Engineer: What is the starting design, and how does it sit on its target?
The target is a bacterial CopC domain-containing protein: MRAKLLAIGTGIGLALAATGAMAHPKLTSAVPAADGAERAASPTKEIRLNFSEGVIAKFSGLELRDESGKSIATGTPAADPKDKKQLVVPLSTPLVAGKYRVIWHVVSEDTHRVKGEYTFTIGN
The starting design is a 74-residue minibinder: SRMEELEADLAEVEQKIAEGDEDIAQIERELAQAQGDGDGAREQLLLRLRAFLRTGYRKHLARKAAVLMEMAAQ

Here is the predicted structure of the unmutated complex.
Amino acid sequence: MRAKLLAIGTGIGLALAATGAMAHPKLTSAVPAADGAERAASPTKEIRLNFSEGVIAKFSGLELRDESGKSIATGTPAADPKDKKQLVVPLSTPLVAGKYRVIWHVVSEDTHRVKGEYTFTIGN
Amino acid sequence: SRMEELEADLAEVEQKIAEGDEDIAQIERELAQAQGDGDGAREQLLLRLRAFLRTGYRKHLARKAAVLMEMAAQ
């Protein structure tokens, strides 16, 4: 792991050995499952992102794009009331078969902001 | 040892401070963009997010000070 700072004259990237399980939200799984992950049945009504720690829905969200890059409308992100580690984003219509890209961002209860993206595929 | 534990605590909190610096800097850039775009709703959300990130940042600064004080007492 490497933190690189391009600041003139300080050049001190703390070479933080990424030794600790830092309180960093990590995407641990998703429904529909990310391409390359173990497959699970895909619900047709929502996208569910599971994180390693609790998230604050009002500062969190995702953008869904089809294979051509066109944005697909989604409902308002919410944290699952039974599990604050889950961000749930409703879909108003079923997704057609195809490949999709999710571009997500979350803010953890521990005041960390993380972004990421992945793809998933809906089969026929 | 206790000193090894404190050194680990210091490294952890310093990483959190560096991450907080980076997050707040990114929010400042996004805030400037929202202001330039005239996007008042996004501006207000970003102001609230900045305030929230600053609370965590201040907690990490206080934690670092406490760890340094204990190290000096060893």
């Amino acid at each position: 792991m490497r933190a690189k700072l391009l600041a003139i004259g300080t050049g001190i990237g703390l070479a933080l050995a990424a030794t600790g399980a830092m309180a960093h939200p990590k995407l641990t799984s998703a429904v529909p499952a990310a391409d390359g992950a173990e497959r699970a049945a895909s619900p047709t009504k929502e996208i569910r992102l599971n994180f390693s720690e609790g998230v604050i829905a009002k500062f969190s969200g995702l953008e869904l794009r089809d294979e051509s890059g066109k944005s697909i409308a989604t409902g308002t992100p919410a944290a699952d009331p039974k599990d604050k580690k889950q961000l749930v984003v409703p879909l108003s219509t079923p997704l057609v078969a195809g490949k999709y890209r999710v571009i997500w961002h979350v803010v953890s209860e521990d005041t960390h902001r993380v972004k990421g993206e992945y793809t998933f595929t809906i089969g026929n | 040892s206790r000193m090894e534990e404190l050194e680990a605590d210091l490294a952890e909190v310093e990483q959190k401070i560096a991450e907080g610096d980076e997050d707040i800097a990114q929010i400042e850039r996004e805030l400037a963009q929202a202001q330039g775009d005239g996007d008042g709703a996004r501006e207000q959300l970003l102001l609230r997010l900045r305030a929230f990130l600053r609370t965590g940042y201040r907690k990490h600064l206080a934690r670092k000070a406490a760890v340094l004080m204990e190290m000096a007492a060893q």

Analyst: The binder is helical, and the prediction cannot place it on the target with any confidence. All structures here are predicted, and each verdict on binding comes from scoring their interfaces, with nothing measured.

Engineer: How does Q15F, in the binder's first helix, compare with the start?

Analyst: It scores about the same, so the start remains the parent sequence. Phenylalanine offers an aromatic surface where glutamine has a polar amide, but neither version has a dependable placement from which to read contacts.

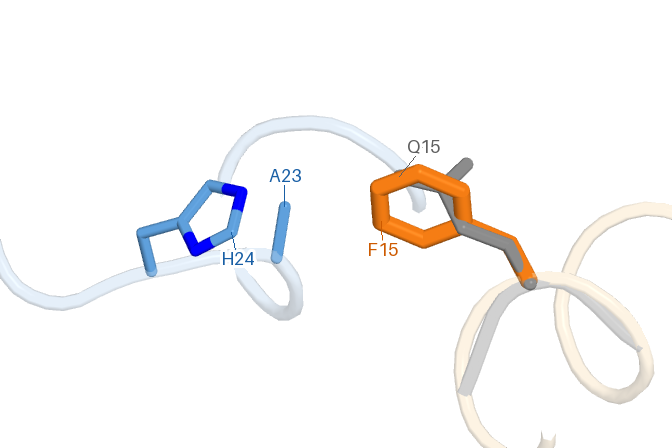
Q15F is shown near target A23 and H24, with the old side chain in gray, the new one in orange and target residues in blue. Dashes in these pictures mark polar contacts in a single prediction; the text follows the consensus of the predictions, so the two can differ.

Engineer: What about F52N, in the second helix?

Analyst: The calculation disfavors it. A large hydrophobic ring gives way to a small polar group, which could remove useful packing, though the pose is uncertain both before and after.

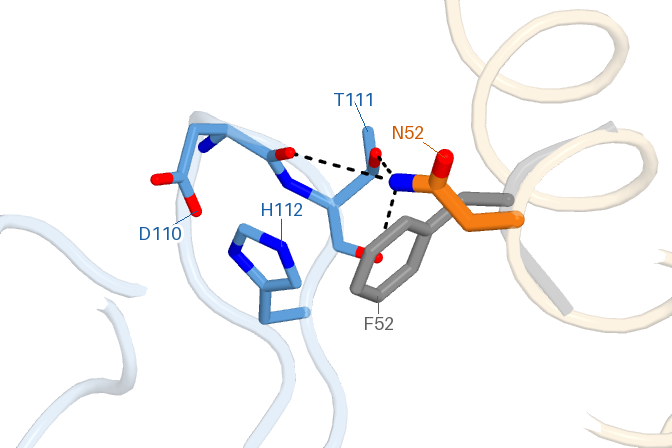
F52N appears with target D110, T111 and H112, the old binder laid onto the new pose.

Engineer: And G56N, one turn along that helix?

Analyst: This variant scores below the parent sequence. Asparagine adds bulk and polarity where glycine has only a hydrogen, but with the binder still unplaced, no contact explains the drop.

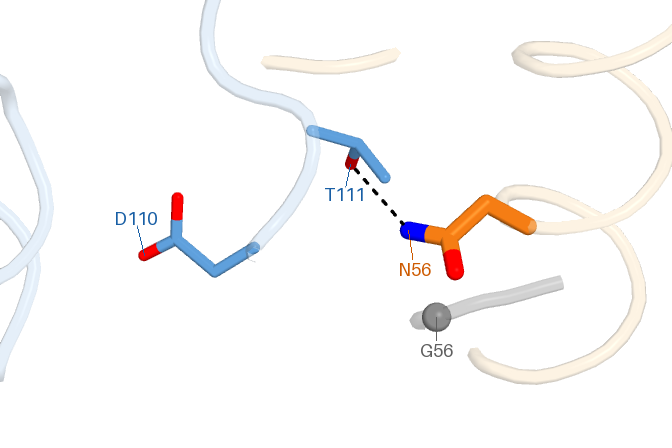
G56N is shown with target D110 and T111.

Engineer: Glutamine carries the same amide on a longer arm. How does G56Q fare?

Analyst: It is also disfavored, again without a reliable pose. Glutamine generally suits a helix better than glycine does, so helix preference alone seems not to decide this position.

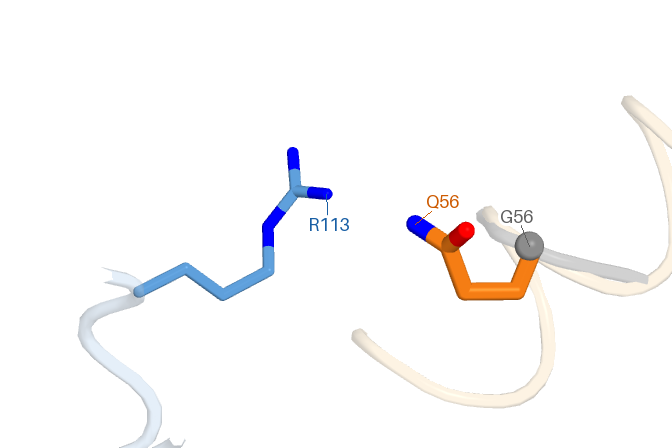
G56Q appears beside target R113, with the old binder overlaid on the new pose.

Engineer: Back in the first helix, what does Q15L do?

Analyst: It scores roughly level with the parent sequence and is not kept. Glutamine has no trustworthy contacts to compare, and the leucine only grazes target M22, apparently too lightly to matter.

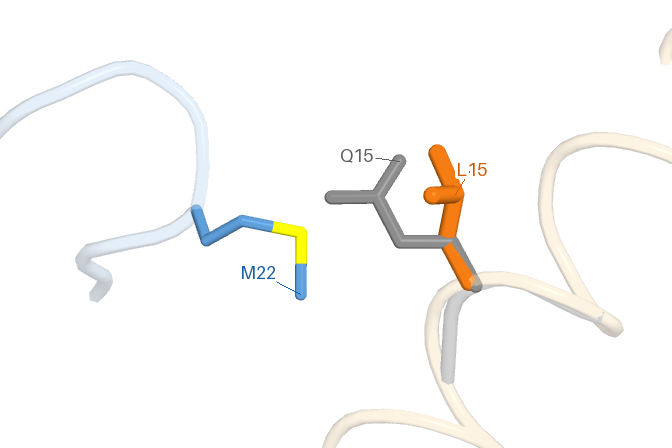
Q15L is shown with target M22, the old binder superimposed on the new pose.

Engineer: E30R reverses a charge farther along that helix. What happens?

Analyst: The score falls below that of the parent sequence. Charge may matter here, but neither model settles the binder well enough to identify a partner on the target.

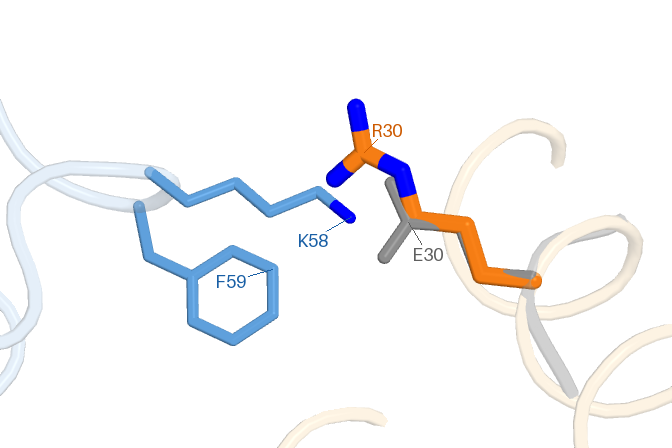
E30R appears with target K58 and F59, the old binder laid onto the new pose.

Engineer: How about L49F, in the second helix?

Analyst: L49F is disfavored by the calculation. The side chain stays hydrophobic while becoming larger and flatter, so shape may be the issue. The docking remains too uncertain to confirm that.

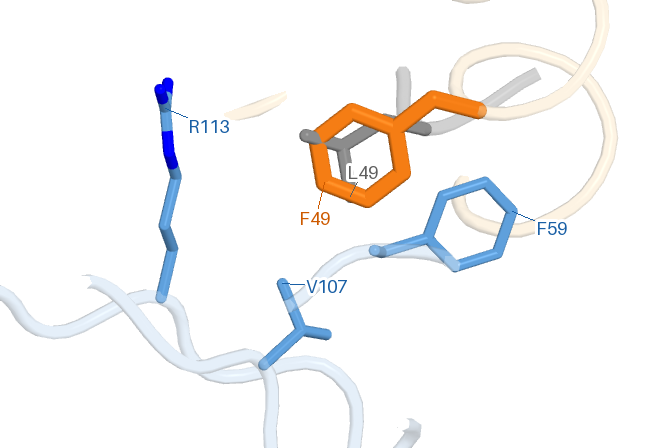
L49F is shown with target F59, V107 and R113.

Engineer: What comes of D23K, a charge reversal in the first helix?

Analyst: It scores below the parent sequence. A short acid becomes a long, positive side chain, and without a credible pose for either, the effects of charge and length cannot be separated.

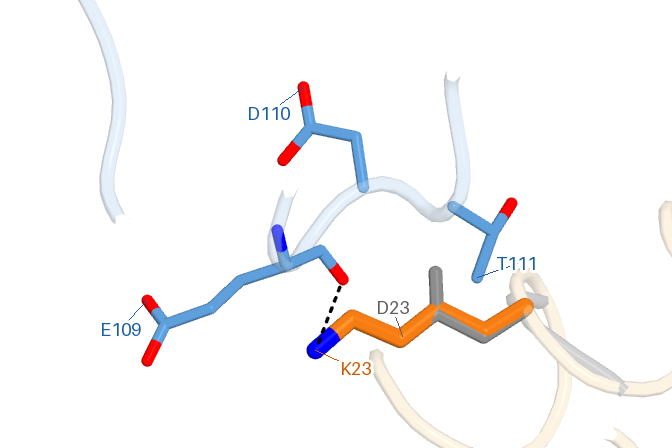
D23K appears with target E109, D110 and T111, the old binder overlaid on the new pose.

Engineer: And putting a charge at binder position 49, with L49R?

Analyst: The calculation disfavors that too, and the placement stays unresolved. Since both an aromatic and a charged replacement lose ground, a moderately sized aliphatic side chain may suit this position.

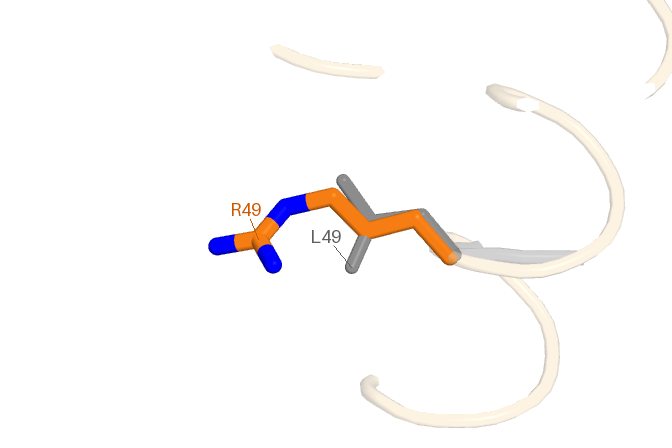
L49R is shown with no target residue near enough to draw.

Engineer: E30Q removes the glutamate's charge and keeps its size. Where does it land?

Analyst: Below the parent sequence. There is still no firm pose, but taken with E30R, the result suggests that the negative charge itself is useful.

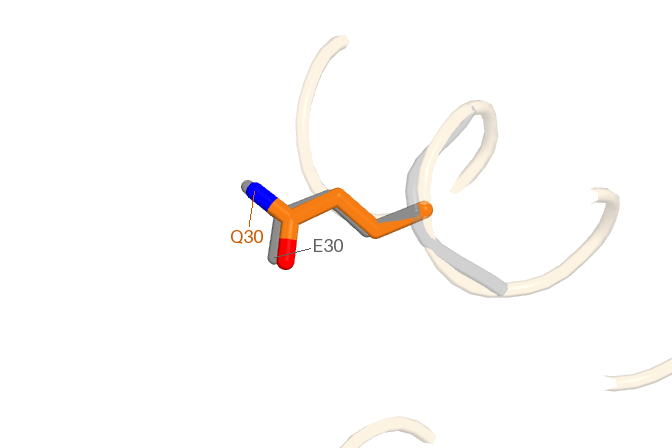
E30Q is shown with no target residue within drawing range.

Engineer: What does a larger ring do, in F52W?

Analyst: Tryptophan is disfavored. With asparagine also scoring lower, phenylalanine may offer a suitable balance of size and hydrophobicity, although these uncertain poses supply no contacts to support the idea.

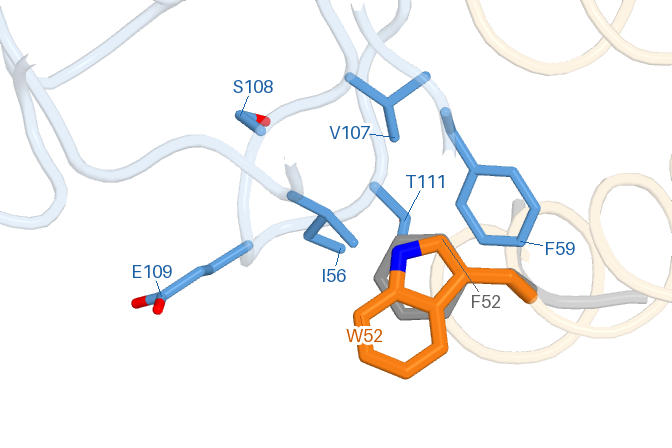
F52W is shown with target I56, F59, V107, S108, E109 and T111.

Engineer: How does E19Y, in the first helix, turn out?

Analyst: It scores above the start and becomes the parent sequence. With glutamate the binder has no settled position, whereas the tyrosine rests against target H24 and H112. An aromatic ring can lie against histidine rings over a broad surface, which plausibly anchors the helix.

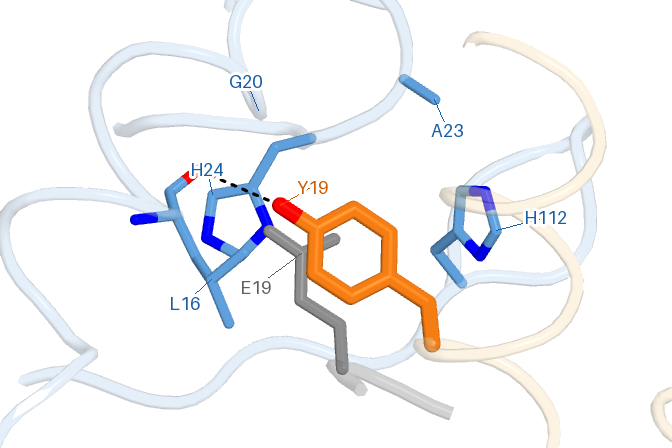
E19Y is shown with target L16, G20, A23, H24 and H112.

Engineer: With Y19 in the binder, what does R48I do in the second helix?

Analyst: The calculation has no real preference, so arginine stays. Both side chains lean on target F59. Isoleucine seems to substitute for the hydrocarbon part of arginine, and removing the positive charge brings no evident gain.

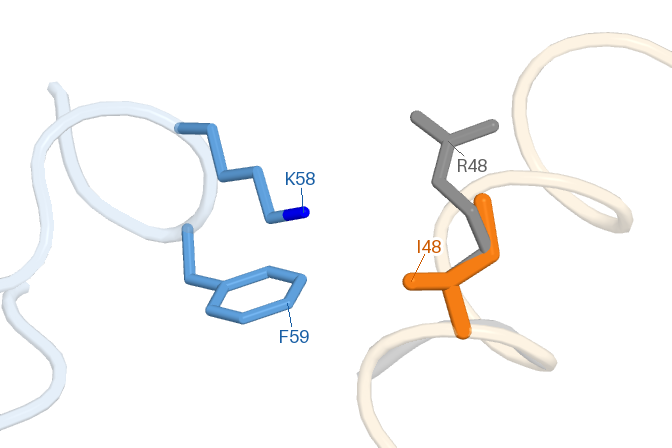
R48I appears with target K58 and F59, the old binder laid onto the new pose.

Engineer: And an acid at the same position, R48D?

Analyst: This substitution is favored and is carried forward. Aspartate keeps the contact that arginine has with target F59 and adds a salt bridge to target K58. The binder also shifts, bringing its L45 against that lysine. Since neutral isoleucine makes little difference, the likely benefit is the complementary charge, perhaps helped by the new packing.

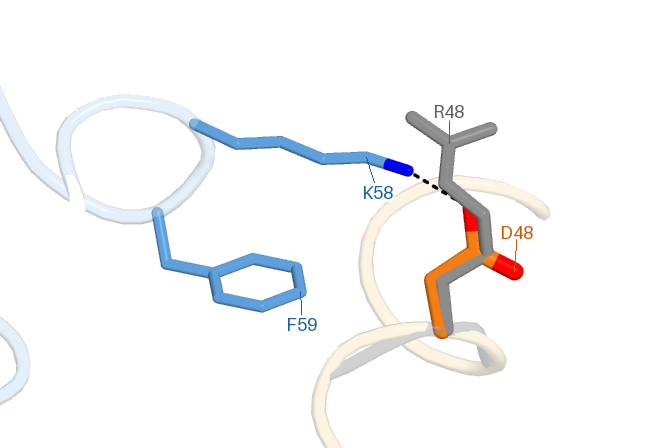
R48D is shown with target K58 and F59, the old binder superimposed on the new pose.

Engineer: The parent sequence now carries Y19 and D48. How does E30R behave in this setting?

Analyst: It scores far below the parent sequence. Binder E30 forms a salt bridge with target R113, and arginine replaces that pairing with two positive charges close together. The pose moves, and although binder Q26 gains a hydrogen bond to target R113, binder K16 loses its packing and salt bridge with target D110, and binder D23 loses its hydrogen bond to target H112. A local repulsion appears to disturb contacts along the helix.

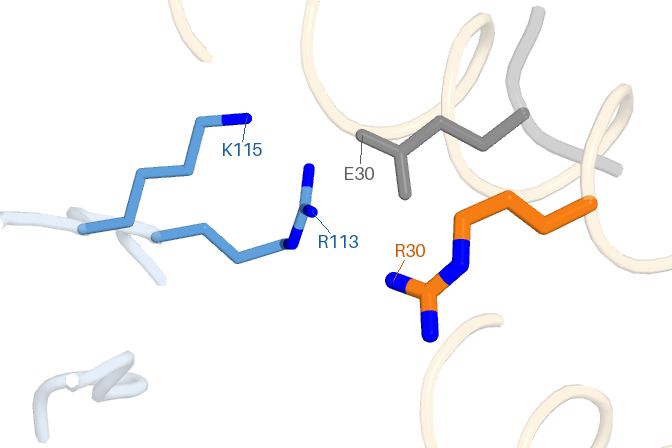
E30R is shown with target R113 and K115.

Engineer: What about L45Y, in the second helix?

Analyst: The score is essentially unchanged, and leucine is retained. Leucine lies against target K58 and F59. Tyrosine keeps the F59 packing and hydrogen-bonds to that residue's backbone, but it no longer packs against K58, and in the shifted pose binder D48 loses its salt bridge to that lysine. The gain and the losses may cancel.

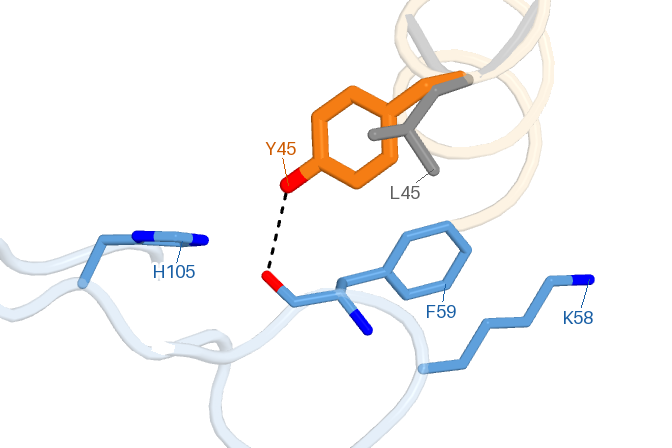
L45Y appears with target K58, F59 and H105, the old binder overlaid on the new pose.

Engineer: I27T puts a small polar residue into the first helix. What is the result?

Analyst: The calculation favors it, so T27 joins the parent sequence. Isoleucine packs against target R113, while threonine hydrogen-bonds to it, a natural pairing for a hydroxyl and an arginine. The pose adjusts as well, so that binder D48 packs against target K58 and binder L53 against target R113. The benefit could come from the hydrogen bond, the new seating or both.

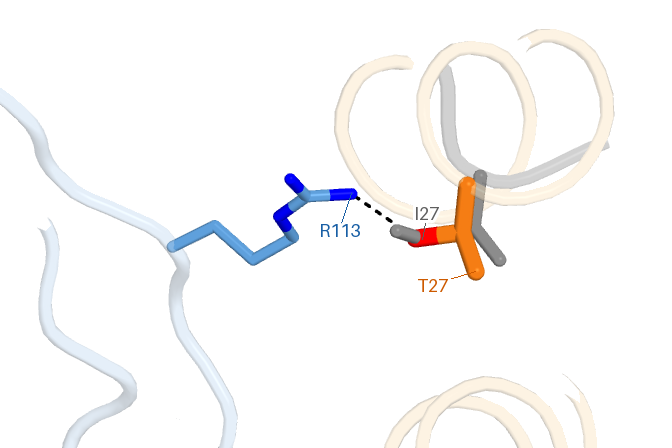
I27T is shown beside target R113.

Engineer: And L53H, in the second helix?

Analyst: It is strongly disfavored, so leucine stays. Like leucine, histidine sits against target T111 and R113. It even adds a hydrogen bond to the T111 backbone, and binder D23 gains packing with target H112, so the contacts do not explain the loss. One possibility is that a polar ring is costly to bury where leucine fits.

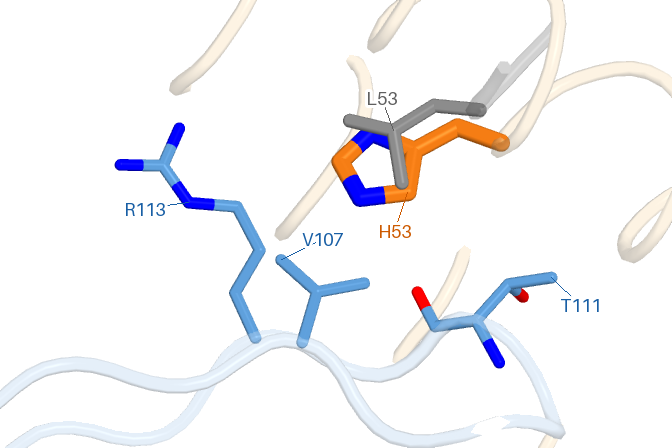
L53H is shown with target V107, T111 and R113.

Engineer: Which design is best overall?

Analyst: The one combining E19Y, R48D and I27T. It scores far above the start, and its interface is predicted with confidence.
Its sequence is: SRMEELEADLAEVEQKIAYGDEDIAQTERELAQAQGDGDGAREQLLLDLRAFLRTGYRKHLARKAAVLMEMAAQ

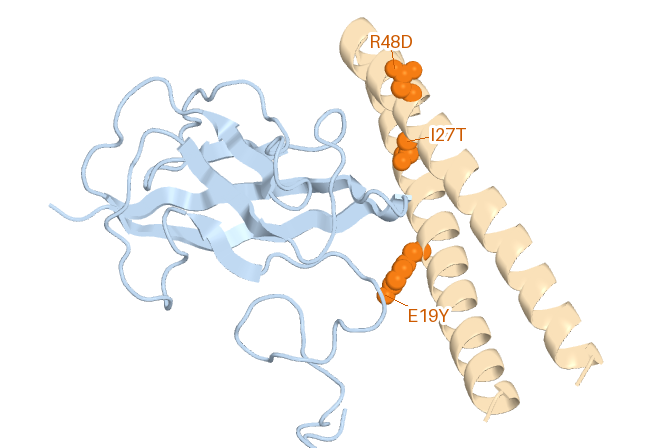
The whole final complex is shown with the target in pale blue, the binder in pale orange and the side chains from E19Y, I27T and R48D as orange spheres.

Engineer: What does this target want from a binder?

Analyst: The predictions favor two helices with different jobs. The first carries an aromatic residue, Y19, against target H24 and H112, along with a row of polar partners. Binder K16 supplies a positive charge for target D110, and binder D23 hydrogen-bonds to target H112 and the backbone of target R113. That arginine also receives a hydrogen bond from binder T27 and a salt bridge from binder E30.

On the second helix, the predictions favor a hydrophobic face with one acid. Binder L45, L49, F52 and L53 together cover target I56, K58, F59, V107, T111 and R113, while binder D48 pairs with target K58.

The changes most worth avoiding, by the calculation, are a positive charge at binder position 30 and histidine in place of binder L53. It also prefers keeping the binder's acids at 23 and 30, leucine at 49, phenylalanine at 52 and glycine at 56 over the alternatives tried, though most of those comparisons lack a reliable pose. Binder positions 15 and 45 appear more tolerant. An added hydrogen bond does not by itself ensure better predicted binding, so weigh it against how well the side chain suits its surroundings and which neighboring contacts survive.